Redesigning a nanobody against FlbT

The starting design is a nanobody that rests its three binding loops, the CDRs, and part of its framework against a mostly helical surface of FlbT, a probable flagellum biosynthesis repressor from Hyphomicrobiales.

Target sequence: MHISLRSGEKIYLNGAVVRVDRKVSIELLNDVTFLLEAHVMQPQDTNTPLRQLYFVVQTMLIDPSGLERAREMFKNSIGLMIEAYDSPEIVAGLKAVEIFVEQDRRFEALKAIRSLFPAEAAILAKSTAKSTAKSTAVAREQAA

Starting nanobody: EVQLVESGGGLVQAGGSLRLSCVASGIGANLLFAAWYRQPPGNERDWVATILDTLTYYADSVKGRFTVSRDNAKNTLYLQMNSLEPEDTATYYCWDTNRMIWGQGTLVTVSS

The predicted pose of the binder on its target:
């Protein structure tokens, strides 16, 4: 598998953080999971439950000093989210994410969360249109 | 079910301070994962700050001047705004990330 990185771009590879000082191409010669800088969630983008969960799992991976705090945040979040969603697809996906995190398979957990983003976006679009009467402030607001 | 109500907005001179409150009510209400946004007049809603359980994050434009805190016993999220500037003029909204609901907003006007 070939990965192209631009100057200054980072890749998170099996616990290492690598930044390149020029445009390079690297080839992964075996099965390795990695996180590209383009897939790194920023705090300002944690505006949905799944994006928030993504950020928590991401912290487990890229911030060793925050690992135990991120584990507690995950435990506090995942149960509430499973109870809050009616979508069978999202609930099943969240249960899979929970198993991945328990097994320290954090790259797989991130990929599983990201695959649920379209389903969440569909729920947000539908919920915004219908729940305006319950939430007086948000009829015109497009959250994420 | 859960509702968010912001308060504490008002008119303040540049350099002044305000503390905004967001009270969550209803069955299962909490603000463990929440955020503050603001909408300047005639502009889109901008991110201000996020709280993820005990971790806080701030937009560069407010870092060092604004502080988010939460009182779990009162289900209340706070935004302490210091050293206010005219550019901070906006309607401020509380966001409950888990429930994907907004509050009604509270207007902050900073006059020079």
């Amino acid at each position: 598998m070939h990965i192209s990185l631009r100057s200054g771009e980072k890749i998170y590879l099996n616990g290492a953080v690598v930044r390149v000082d020029r445009k390079v191409s690297i080839e992964l010669l075996n099965d390795v999971t990695f996180l590209l800088e383009a897939h790194v969630m920023q705090p300002q983008d944690t505006n949905t439950p799944l994006r928030q969960l993504y950020f928590v799992v991401q912290t487990m991976l890229i911030d060793p000093s925050g690992l135990e705090r991120a584990r507690e945040m995950f435990k506090n979040s995942i149960g509430l989210m499973i109870e809050a969603y009616d979508s069978p697809e999202i609930v099943a996906g969240l249960k899979a994410v929970e198993i991945f995190v328990e097994q320290d398979r954090r790259f797989e957990a991130l990929k599983a969360i990201r695959s649920l983003f379209p389903a969440e976006a569909a729920i947000l679009a539908k919920s915004t249109a219908k729940s305006t009467a319950k939430s007086t402030a948000v009829a015109r607001e497009q959250a994420a | 079910e859960v509702q968010l109500v912001e308060s504490g907005g008002g008119l303040v001179q540049a350099g002044g301070s305000l503390r905004l409150s967001c009270v969550a009510s209803g069955i299962g209400a909490n603000l463990l994962f929440a955020a503050w946004y603001r909408q300047p007049p005639g502009n889109e809603r901008d991110w201000v700050a996020t709280i993820l359980d005990t971790l806080t994050y701030y937009a560069d434009s407010v870092k060092g001047r604004f502080t988010v805190s939460r009182d779990n016993a009162k289900n209340t999220l706070y935004l302490q705004m210091n050293s206010l500037e005219p550019e901070d003029t906006a309607t401020y909204y509380c966001w409950d990330t888990n429930r994907m609901i907004w509050g009604q907003g509270t207007l902050v006007t900073v006059s020079s």

Numbering runs sequentially along each chain and follows no antibody scheme. In CDR1, binder F33 lies against target Q52. In CDR2, binder L52, D53, L55 and Y57 together cover target P43, Q52, F55, R69 and M73. In CDR3, binder T97, N98 and M100 meet target N47, T48, P49, Q52 and L124, while W47 of the binder framework rests on target P43 and Q44.

All structures and outcomes here are computed rather than measured, with each effect judged by comparing predicted interfaces. Each trial alters the incumbent, the best design so far.

Q: In trial 1, what comes of F to L at position 33 and Y to N at position 57?

A: Predicted binding is much weaker, and the variant cannot be placed reliably. The incumbent lays F33 against target Q52 and Y57 against target P43 and F55. Removing both rings probably sacrifices broad packing surfaces.

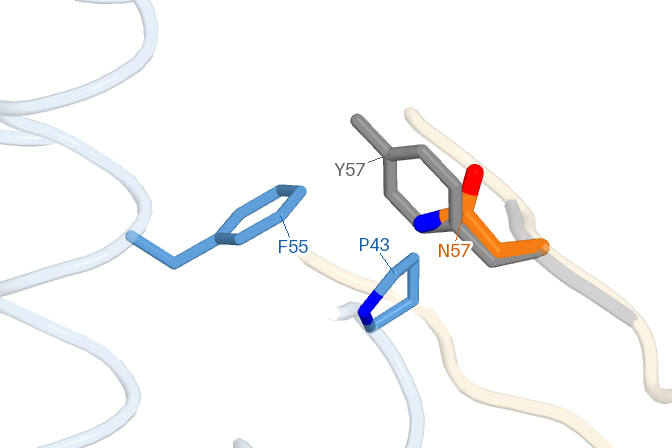
Y to N at position 57 is overlaid on the earlier pose near target P43 and F55, with the old side chain gray, the new one orange and target residues blue. Each close-up shows one of several predicted models, with close polar atoms joined by dashes; some don't hold up in repeat predictions, and the text doesn't count them.

Q: Trial 2 pairs L to F at position 52 with M to L at position 100. How does it fare?

A: The calculation strongly disfavors it. Binder L52 touches target Q52 and F55, and binder M100 reaches target P49 and L124. A rigid ring and a shorter, branched chain may fit these sites poorly, but there is no dependable pose to check.

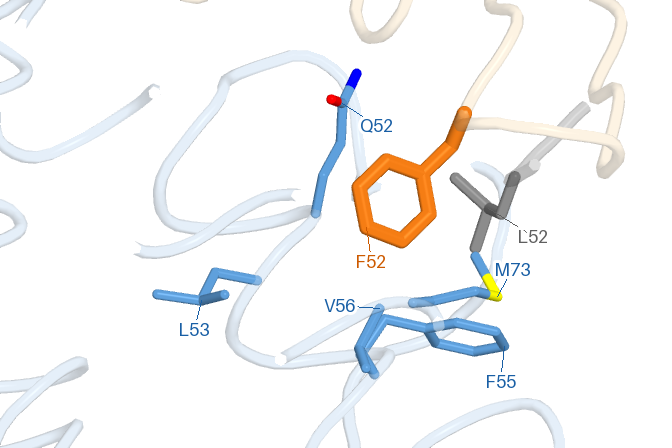
L to F at position 52 is shown with target Q52, F55 and M73.

Q: What follows from F to Y at position 33 and N to T at position 98 in trial 3?

A: Predicted affinity is about the same, so the starting design stays. Binder Y33 keeps target Q52, adds target M73 and hydrogen-bonds to target S77. Binder T98 loses the asparagine's hydrogen bond to target Q52 and only grazes the surface. The gain and loss may cancel.

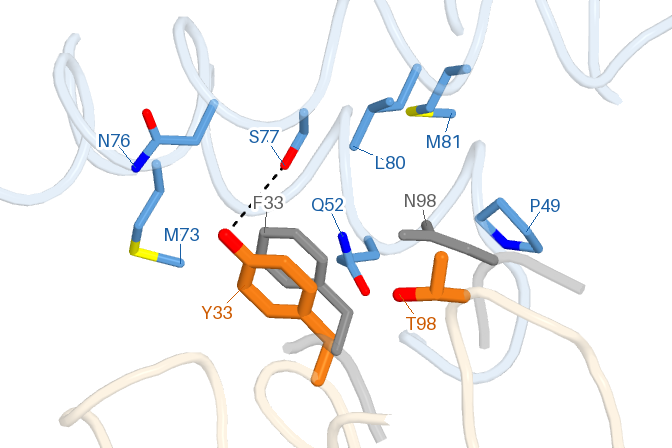
F to Y at position 33 and N to T at position 98 appear with target P49, Q52, M73 and S77.

Q: How does trial 4 do with D to T at position 53 and T to I at position 97?

A: Predicted affinity is far lower, with no trustworthy pose. In the incumbent, D53 touches target M73, and T97 sits against target N47, T48 and Q52. That polar patch may not suit the larger, nonpolar isoleucine, though either substitution could be responsible.

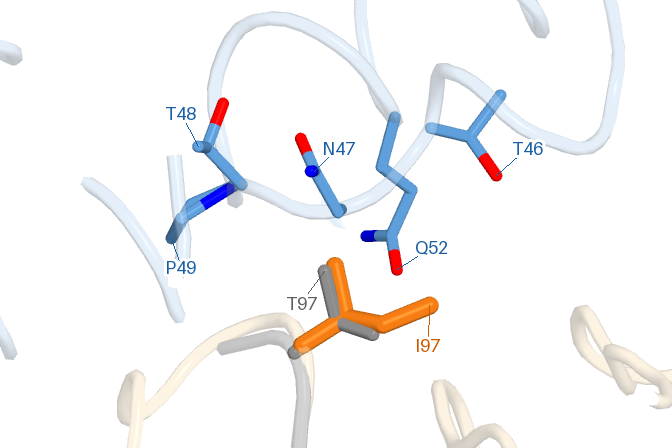
T to I at position 97 is overlaid on the earlier pose beside target N47, T48 and Q52.

Q: Trial 5 makes T to E at position 54 and T to H at position 97. What happens?

A: The pair is heavily disfavored by the calculation, and its placement is uncertain. Binder T54 in CDR2 only brushes target R69, whereas binder T97 is closely engaged, so crowding by the histidine ring is a plausible cause.

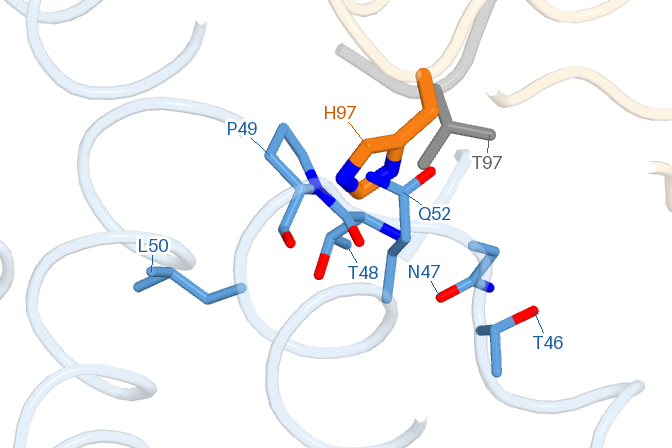
T to H at position 97 is overlaid on the earlier pose near target N47, T48 and Q52.

Q: What do L to M at position 52 and N to M at position 98 do in trial 6?

A: Predicted binding is stronger, and both substitutions enter the incumbent. Binder M52 keeps target Q52 and F55 and also reaches target T46. Binder M98 trades the hydrogen bond to target Q52 for packing against target M81. Flexible, nonpolar methionine may reach surface that the shorter residues miss, although the two effects cannot be separated.

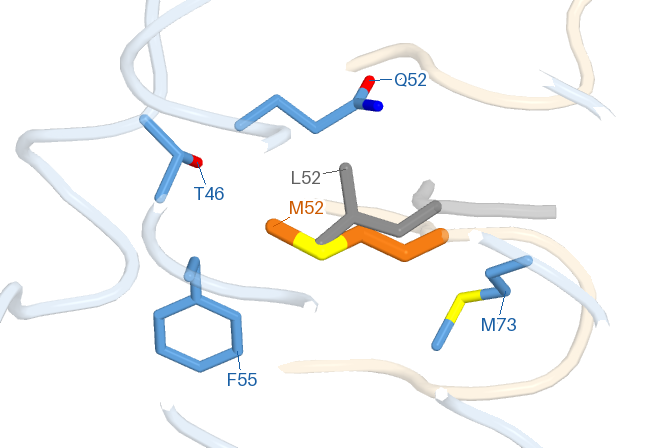
L to M at position 52 is shown with target T46, Q52, F55 and M73.

Q: In trial 7, what is the effect of D to I at position 53 and T to S at position 97?

A: Predicted affinity falls far below the new incumbent's, and no reliable pose emerges. Serine keeps the hydroxyl of binder T97 but lacks its methyl group, which may help it pack against target T48 and Q52. Isoleucine could also sit badly beside target M73.

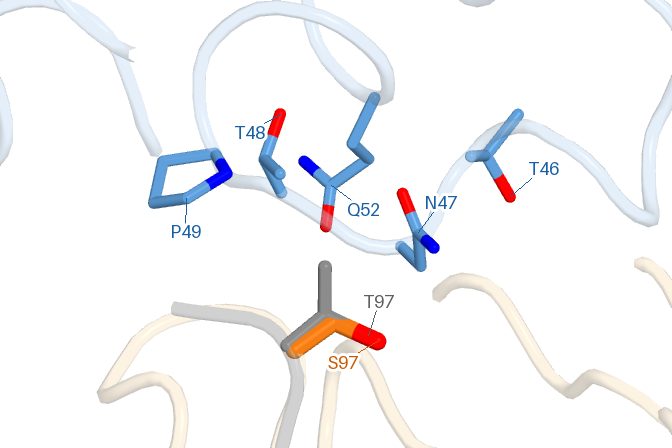
T to S at position 97 is overlaid on the earlier pose beside target T48 and Q52.

Q: Trial 8 combines D to V at position 53 with L to H at position 55. What results?

A: Much weaker binding is predicted. The incumbent's D53 and L55 touch target M73 and R69 respectively, but the new contacts are uncertain. Valine, like threonine and isoleucine before it, branches next to the backbone, a shape that position 53 may tolerate poorly.

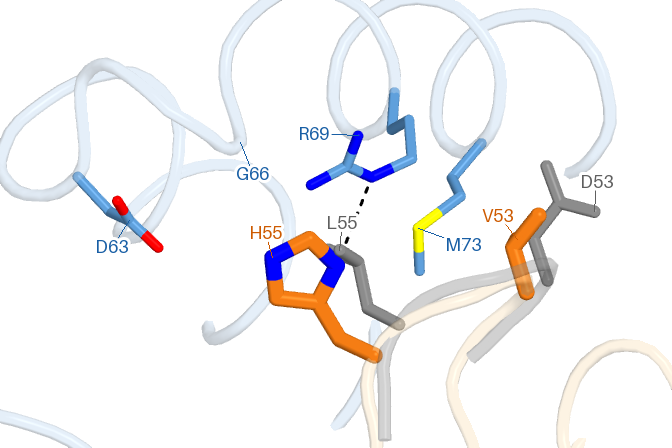
D to V at position 53 and L to H at position 55 appear with target R69 and M73.

Q: What about F to G at position 33 and M to F at position 52, in trial 9?

A: The calculation disfavors this by a wide margin. Binder G33 loses the ring's packing against target Q52 and M73. Binder F52 keeps target Q52 but leaves target T46 and F55 for V56 and M73, and the whole nanobody shifts. Removing bulk at one site while adding it at another probably upsets the fit.

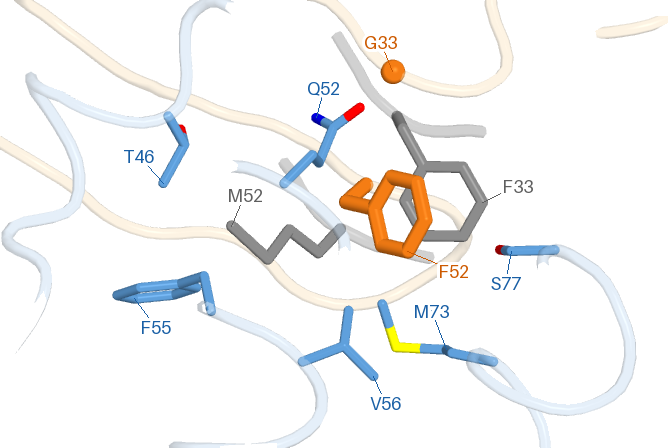
M to F at position 52 and F to G at position 33 appear with target T46, Q52, F55, V56 and M73.

Q: Trial 10 makes L to I at position 55 and W to L at position 95. How does it compare?

A: Predicted affinity is lower. Binder I55 still touches target R69. In CDR3, binder W95 lies against target N47 and hydrogen-bonds to its backbone, while leucine has no side-chain donor and scarcely reaches it, a likely cost. Binder T97 also loses target T48, though it gains a hydrogen bond to target Q52.

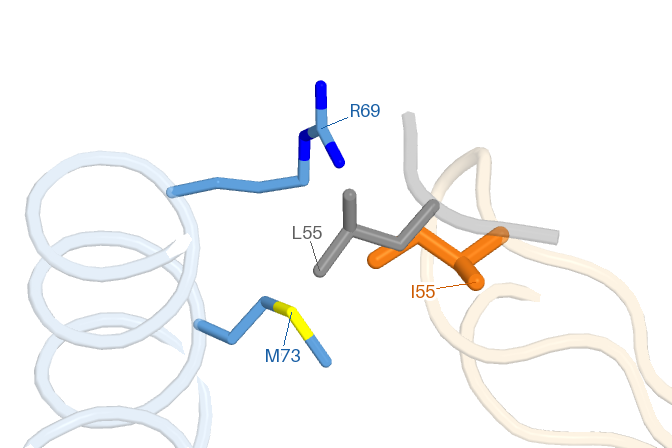
L to I at position 55 is shown with target R69 and M73.

Q: In trial 11, what comes of M to L at position 52 and M to R at position 100?

A: Predicted binding is far weaker. Binder L52 loses target T46, although it and binder L55 pick up target M73. Binder R100 touches target L124 in place of P49, and binder W95 loses its hold on target N47. A charged side chain may be ill suited to the nonpolar site at position 100, but the return to leucine could contribute.

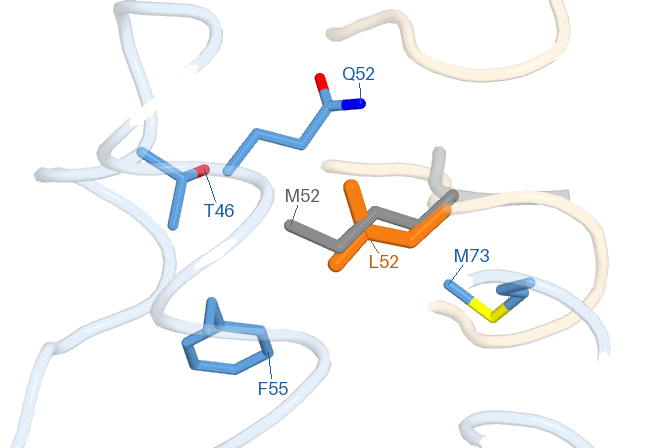
M to L at position 52 is shown with target T46, Q52, F55 and M73.

Q: How do L to I at position 55 and Y to F at position 57 fare in trial 12?

A: Predicted affinity is essentially unchanged, and the incumbent stays. Binder I55 keeps target R69 and adds M73, while binder T97 loses target Q52. Binder F57 covers target P43 and F55 as tyrosine does, suggesting that the ring matters more than the hydroxyl.

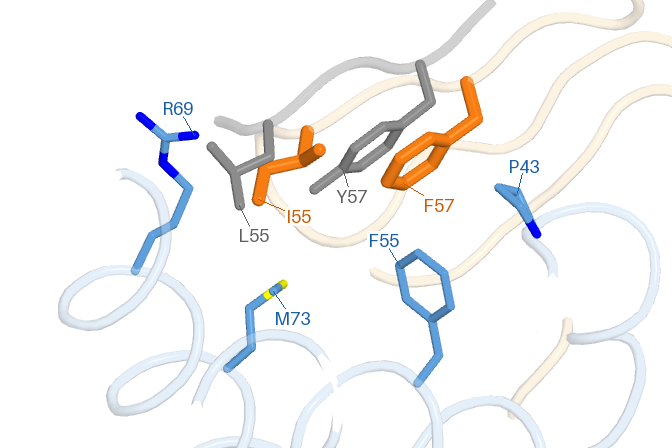
Y to F at position 57 and L to I at position 55 appear with target P43, F55, R69 and M73.

Q: Trial 13 pairs D to M at position 53 with L to T at position 55. What happens?

A: The calculation favors the pair, and both are carried forward. Where aspartate touches only target M73, binder M53 spans target E72, M73 and N76. Binder T55 meets target M73 in place of R69, and binder M98 adds target S77. Longer reach and the removal of a negative charge near target E72 may both help, though neither substitution is tested alone.

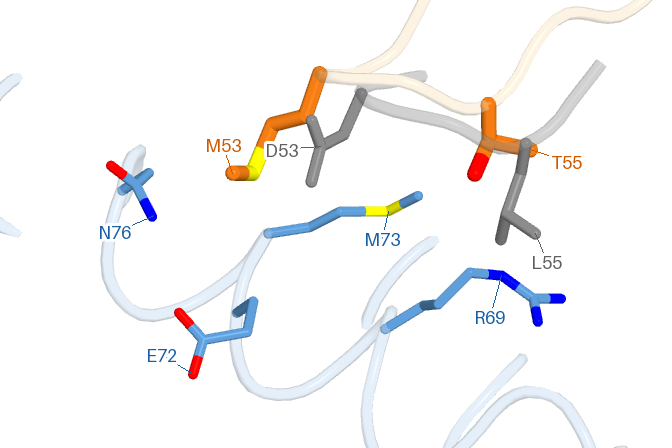
D to M at position 53 and L to T at position 55 appear with target R69, E72, M73 and N76.

Q: What follows from F to K at position 33 and T to R at position 97 in trial 14?

A: Predicted affinity is much lower, and the pose is unresolved. The incumbent's F33 now lies against target Q52, M73 and S77, and its T97 against target T48 and Q52. Neither patch offers an acidic partner, so burying positive charges there is probably costly.

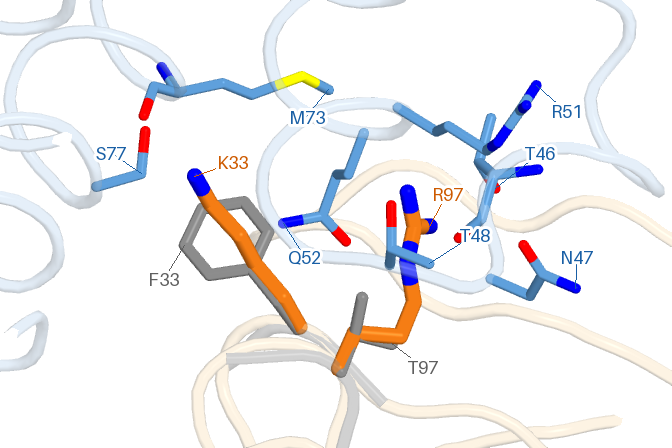
T to R at position 97 and F to K at position 33 are overlaid on the earlier pose near target T48, Q52, M73 and S77.

Q: In trial 15, what do M to F at position 52 and T to R at position 55 do?

A: They make predicted binding much weaker and leave no credible pose. Binder M52 fits among target T46, Q52, F55 and M73, where a stiff ring may not. Replacing binder T55, which touches target M73, with arginine could also bring repulsion from nearby target R69.

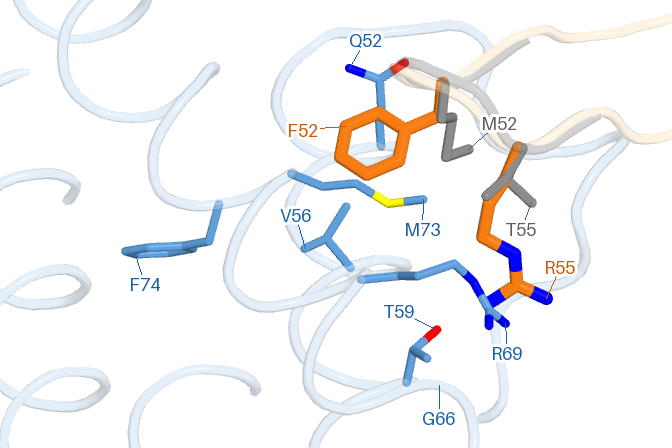
M to F at position 52 and T to R at position 55 appear with target Q52, V56, R69 and M73.

Q: Trial 16 makes T to I at position 55 and T to V at position 97. How does it do?

A: It is disfavored by the calculation. Binder I55 adds target R69, binder V97 keeps target T48 and Q52, and binder M98 gains target P49, so the contacts do not explain the result.

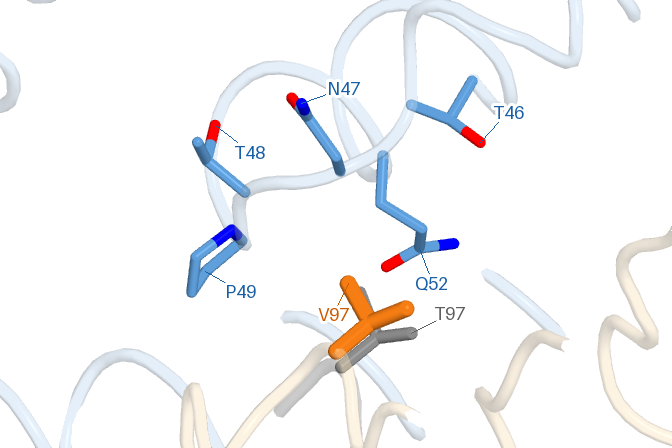
T to V at position 97 is shown with target N47, T48 and Q52.

The best design is that of trial 13, with M52, M53, T55 and M98 as its substitutions. Its predicted binding is far stronger than the starting design's, and its interface is modelled with moderate confidence.

Final nanobody: EVQLVESGGGLVQAGGSLRLSCVASGIGANLLFAAWYRQPPGNERDWVATIMMTTTYYADSVKGRFTVSRDNAKNTLYLQMNSLEPEDTATYYCWDTMRMIWGQGTLVTVSS

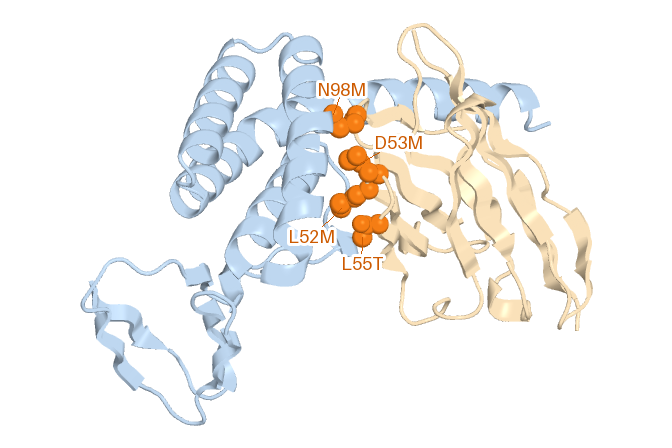
The final complex shows the target in pale blue and the binder in pale orange, with side chains that differ from the start as orange spheres.

Against this target, the predictions favor long, flexible, nonpolar side chains at binder position 52, beside target T46, Q52, F55 and M73; at 53, along target E72, M73 and N76; and at 98, against target S77 and M81. They favor keeping aromatic rings at binder 33 and 57, tryptophan at 95 for the backbone of target N47, small polar threonine at 97, and methionine at 100 for target P49 and L124. Binder position 55 accommodates threonine or leucine, and framework W47 supplies packing that is never varied.

Because every substitution comes paired, individual blame is an inference. With that caution, the predictions favor avoiding phenylalanine at binder 52, branching next to the backbone at 53, positive charge at 33, 55 or 100, and any of the tested replacements for threonine at 97.